# Pairing a minibinder with the edge of an S4 domain

An exposed β-strand sets a binder two chemical tasks. Its backbone needs hydrogen-bond partners to replace water, and the greasy side chains around it need neighbours that fit without pushing the strands apart. The S4 RNA-binding domain of *Escherichia coli* ribosomal large subunit pseudouridine synthase D offers such an edge, next to a patch of methionine and aromatic rings.

The target: QRLDQALAEMFPDYSRSRIKEWILDQRVLVNGKVCDKPKEKVLGGEQVAINAEIEEEARFEPQDIPLDIVYEDE

The starting minibinder, 92 residues long: SPPPLSSALVTVFVDEEEGRLSFRLQYREKRTGRTRVAYYVYDMRSGRLVRIPESELPRRGRLILVRMEDPPSVRSALRSVIRLVLEILRRQ

The binder's fifth strand pairs with the backbone of target V48, I50 and A52, while its helix rests against target L29, A49 and N51. Each mutant is compared with the parent, the best design up to that point. Nothing here is measured: the structures are computed, and every statement about binding is inferred from them.

## 1. L65W

Binder L65, in the fifth strand, touches target F11, Y14 and W22 and shares a backbone hydrogen bond with target I50. L65W is predicted to be neutral, so the parent stays. Tryptophan keeps these contacts and adds packing against target I50 and A52, but the pose shifts and binder R67 loses target F11. Gains and losses may cancel.

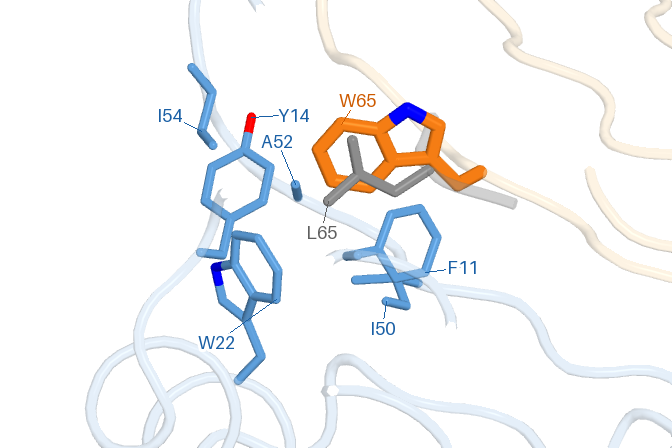
L65W beside target F11, Y14 and W22, with the old side chain gray, the new one orange and target residues blue. These views use one predicted model apiece and draw its polar contacts as dashes; the text counts only contacts that most of the models share.

## 2. T35M

Binder T35, in the third strand, only grazes target Q63. With methionine there, the mutant ranks about level and is set aside. The longer side chain finds no lasting partner, and the shifted pose trades contacts elsewhere, suggesting that this position contributes little.

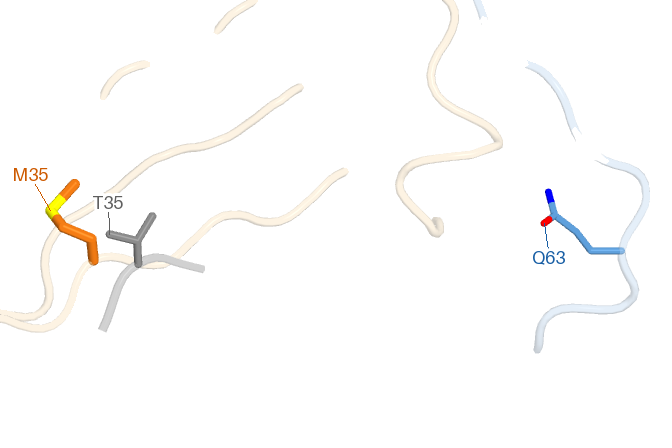
T35M with target Q63.

## 3. Y40S and R51M

Binder Y40, in the third strand, has no regular target partner, and R51, in the fourth, brushes target I69. The replacements are predicted to be tolerated, without displacing the parent. S40 stays off the interface while M51 meets target Y71 and E72. Losses elsewhere, including binder V66 against target A49, may offset that gain.

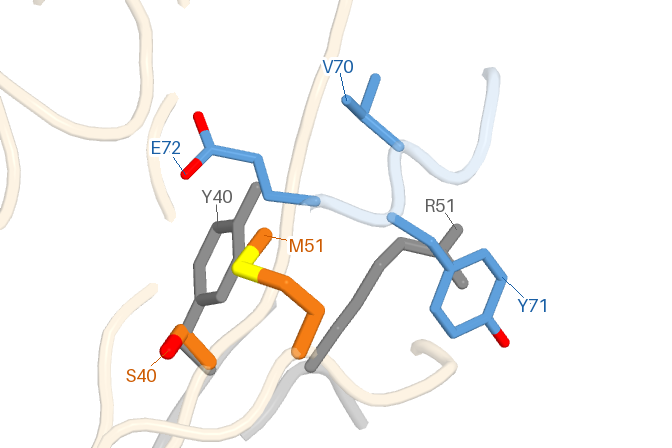
R51M and Y40S with target V70, Y71 and E72, the old binder overlaid on the new pose.

## 4. L84V

In the binder's helix, L84 leans on target A49. Shortened to valine, it gives a mutant that is predicted to bind better and becomes the parent. V84 still reaches A49, and binder L63 now nestles against target A52, although contacts with target A58 and F60 are lost. The smaller side chain may let the helix and strand settle more comfortably against the target's edge.

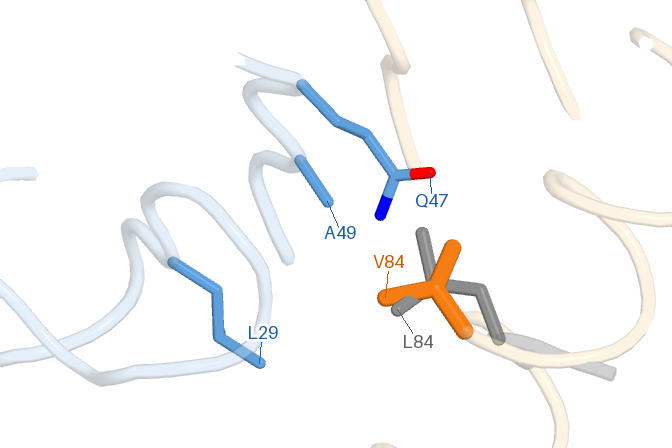
L84V with target L29, Q47 and A49.

## 5. R51L and I52W

Binder R51 now skims target Y71, and the following loop residue, I52, has no consistent contact. This mutant probably ranks lower and is dropped. L51 makes packing and backbone contacts with target I69, and W52 meets target P66, but binder V84 leaves target A49. Engaging this end of the target may come at the expense of the helix contact.

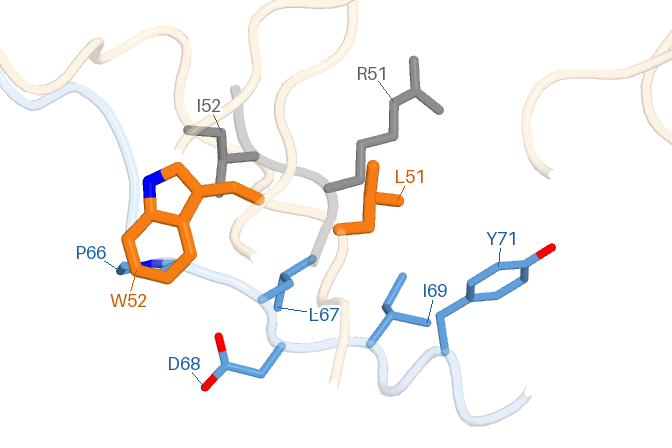
R51L and I52W with target P66, I69 and Y71.

## 6. L65I

This replacement turns the binder leucine facing target F11, Y14 and W22 into its isomer. The mutant is predicted to bind far worse, and leucine stays. No reliable arrangement of the complex emerges, so new contacts cannot be read. Isoleucine branches right beside the backbone, which may be the wrong shape for this aromatic patch.

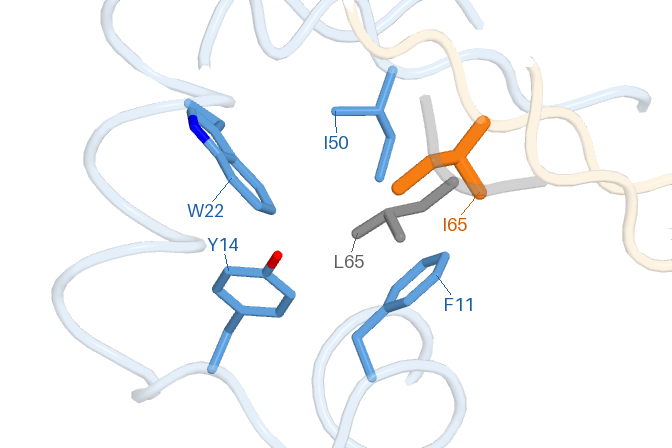
L65I with target F11, Y14, W22 and I50.

## 7. I64Y

Binder I64, also in the fifth strand, lightly touches target I50 and N51. Tyrosine here is predicted to be severely damaging and is discarded. The docking is too uncertain for contacts to explain why, though the large ring may lack room.

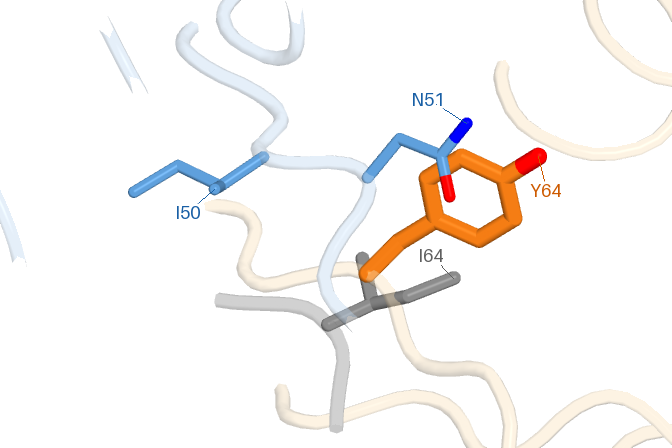
I64Y with target I50 and N51.

## 8. P58F and L65V

Binder loop residue P58 grazes target F60, while L65 lies against the aromatic patch. The pair of replacements comes out behind in the prediction, leaving the parent unchanged. F58 finds no stable partner. V65 keeps target F11 and the backbone bond to I50 but loses Y14 and W22. Valine may be too short, although P58F could share the blame.

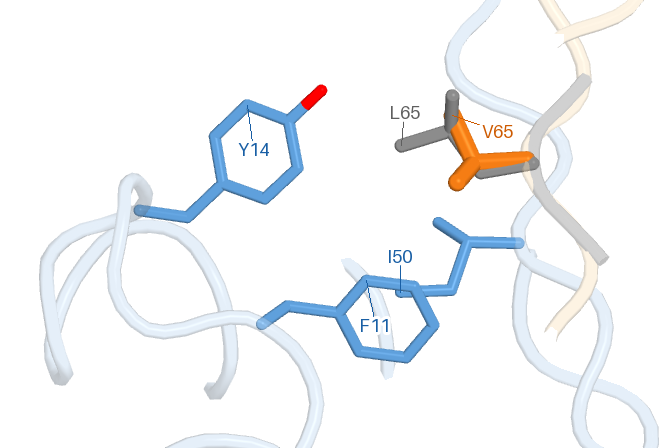
L65V with target F11, Y14 and I50, the old binder overlaid on the new pose.

## 9. Q26E and R67Y

Binder Q26, in the second strand, has no persistent target contact. R67, in the fifth, lies against target M10 and F11 and pairs with the backbone of V48. The mutant is predicted to bind far better, and both replacements carry forward.

Y67 keeps the same partners, E26 remains unengaged, and binder E69 gains a hydrogen bond to the backbone of target G45. An aromatic ring plausibly suits methionine and phenylalanine better than a charged arginine does, but this mutant cannot separate the two replacements.

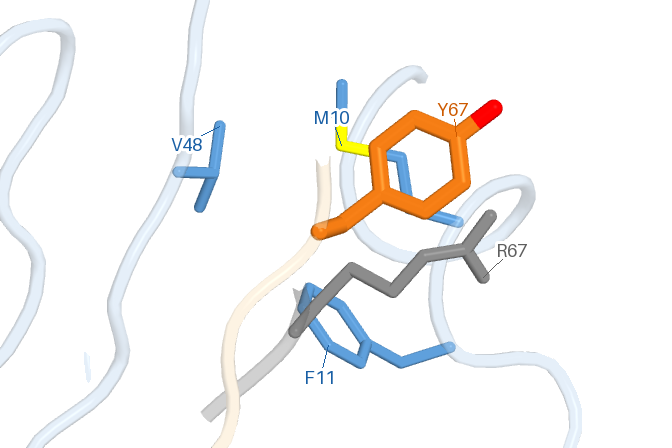
R67Y with target M10, F11 and V48.

## 10. Y67K

Lysine replaces the binder tyrosine covering target M10 and F11. The mutant ranks lower, so tyrosine remains. K67 touches the same residues and still pairs with target V48, but the bond from binder E69 to target G45 disappears. Since binder E26 is unchanged, this supports a preference for a ring over a flexible cation at position 67.

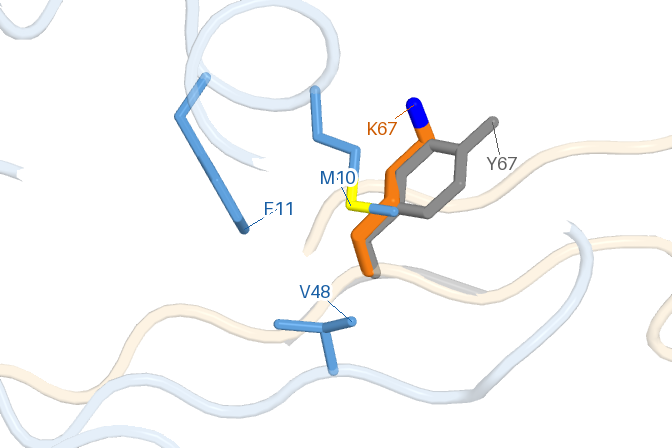
Y67K with target M10, F11 and V48, the old binder overlaid on the new pose.

## 11. L65I and Y67R

Between them, binder L65 and Y67 cover target M10, F11, Y14 and W22. Replacing both is predicted to be strongly deleterious, and the parent stands. There is no trustworthy pose to inspect. L65I alone did the same in an earlier parent, so it may suffice to explain the loss.

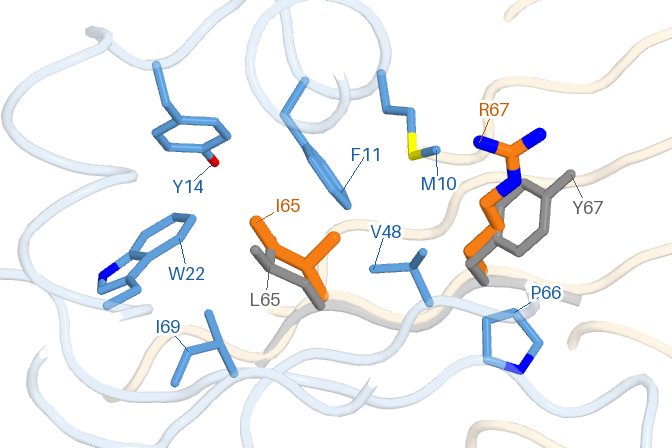
L65I and Y67R with target M10, F11, Y14 and W22, the old binder overlaid on the new pose.

## 12. Y67F and E69H

Binder Y67 rests on target M10 and F11, and E69, further along the strand, hydrogen-bonds to the backbone of target G45. This mutant is predicted to bind worse and is not kept. F67 preserves the tyrosine's contacts, whereas H69 touches G45 without the hydrogen bond. That lost bond is a plausible cause, but the missing tyrosine hydroxyl could matter too.

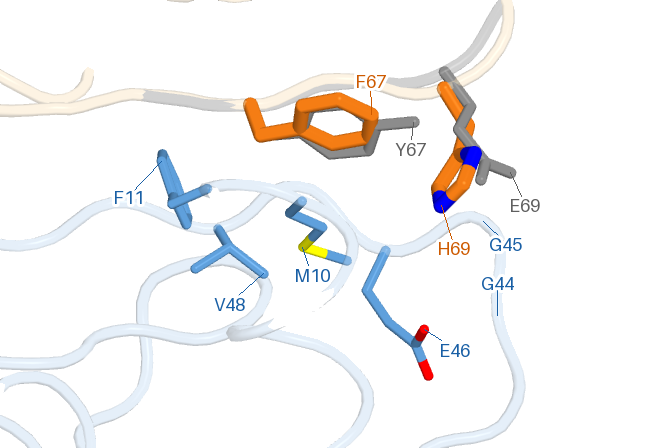
Y67F and E69H with target M10, F11 and G45.

## 13. L65Y and I88L

Binder L65 faces the aromatic patch, and helix residue I88 touches target L29 and N51. The mutant comes out far behind in the prediction and is dropped. Y65 hydrogen-bonds to target Y14 and the F60 backbone but loses W22, while L88 loses target N51. Binder L9 and Y67 also part from target F11. The new polar bonds apparently fail to repay the disturbed packing, though neither replacement is tested alone.

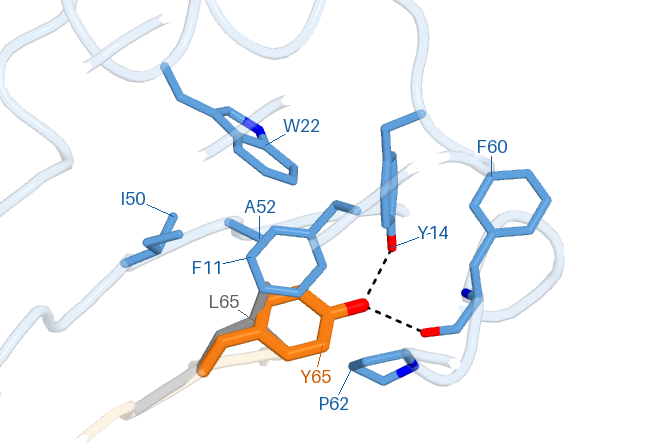
L65Y with target F11, Y14, W22 and F60, the old binder overlaid on the new pose.

## 14. E17R

Binder E17 sits in a loop with no lasting target contact. Reversing its charge is predicted to be slightly beneficial, and the replacement is kept. The pose shifts, but R17 also lacks a steady partner, so contacts do not explain the gain.

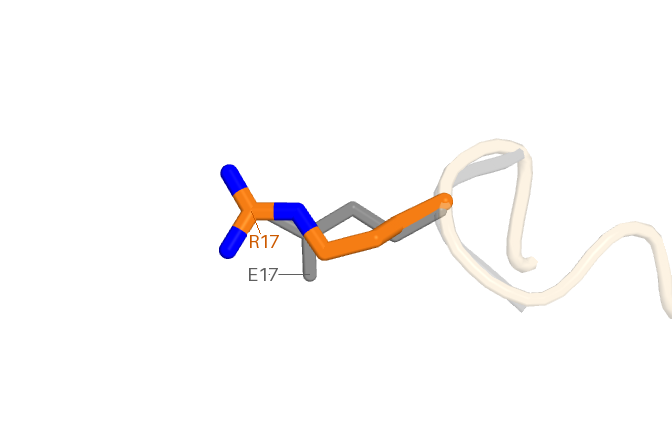
E17R, with no target residue near enough to be drawn.

## What this target wants

The best design carries E17R, Q26E, R67Y and L84V. It is predicted to bind far better than the start, with a confidently modelled interface.

Its sequence: SPPPLSSALVTVFVDEREGRLSFRLEYREKRTGRTRVAYYVYDMRSGRLVRIPESELPRRGRLILVYMEDPPSVRSALRSVIRVVLEILRRQ

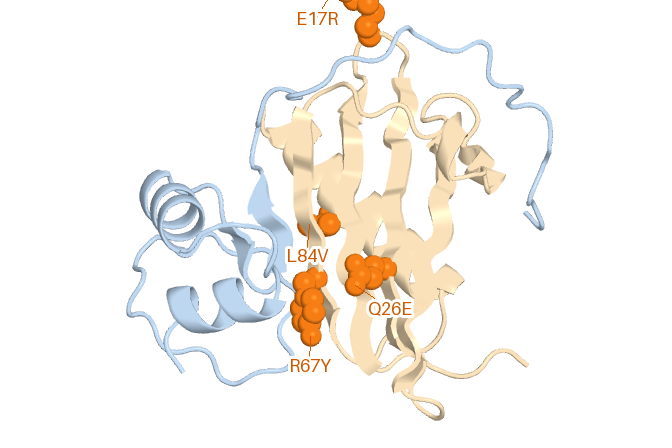
The final complex, with the target pale blue, the binder pale orange and side chains that differ from the start as orange spheres.

The predictions favor a strand whose positions 63, 65 and 67 pair with the backbone of target A52, I50 and V48. At binder position 65, they favor leucine to span target F11, Y14 and W22, with tryptophan tolerated. At 67, they favor tyrosine over target M10 and F11, accompanied by glutamate at 69 to reach the backbone of target G45. In the binder's helix, valine is preferred to leucine at 84, opposite target A49, while I88 covers target L29 and N51.

The clearest things to avoid in the binder are isoleucine at 65, tyrosine at 64 and lysine at 67. Valine or tyrosine at 65 and histidine at 69 are also suspect, though each appears only alongside another replacement. Extra contacts toward target P66 through E72 bring no predicted gain in these mutants, so the fit along the strand edge and its hydrophobic patch comes first.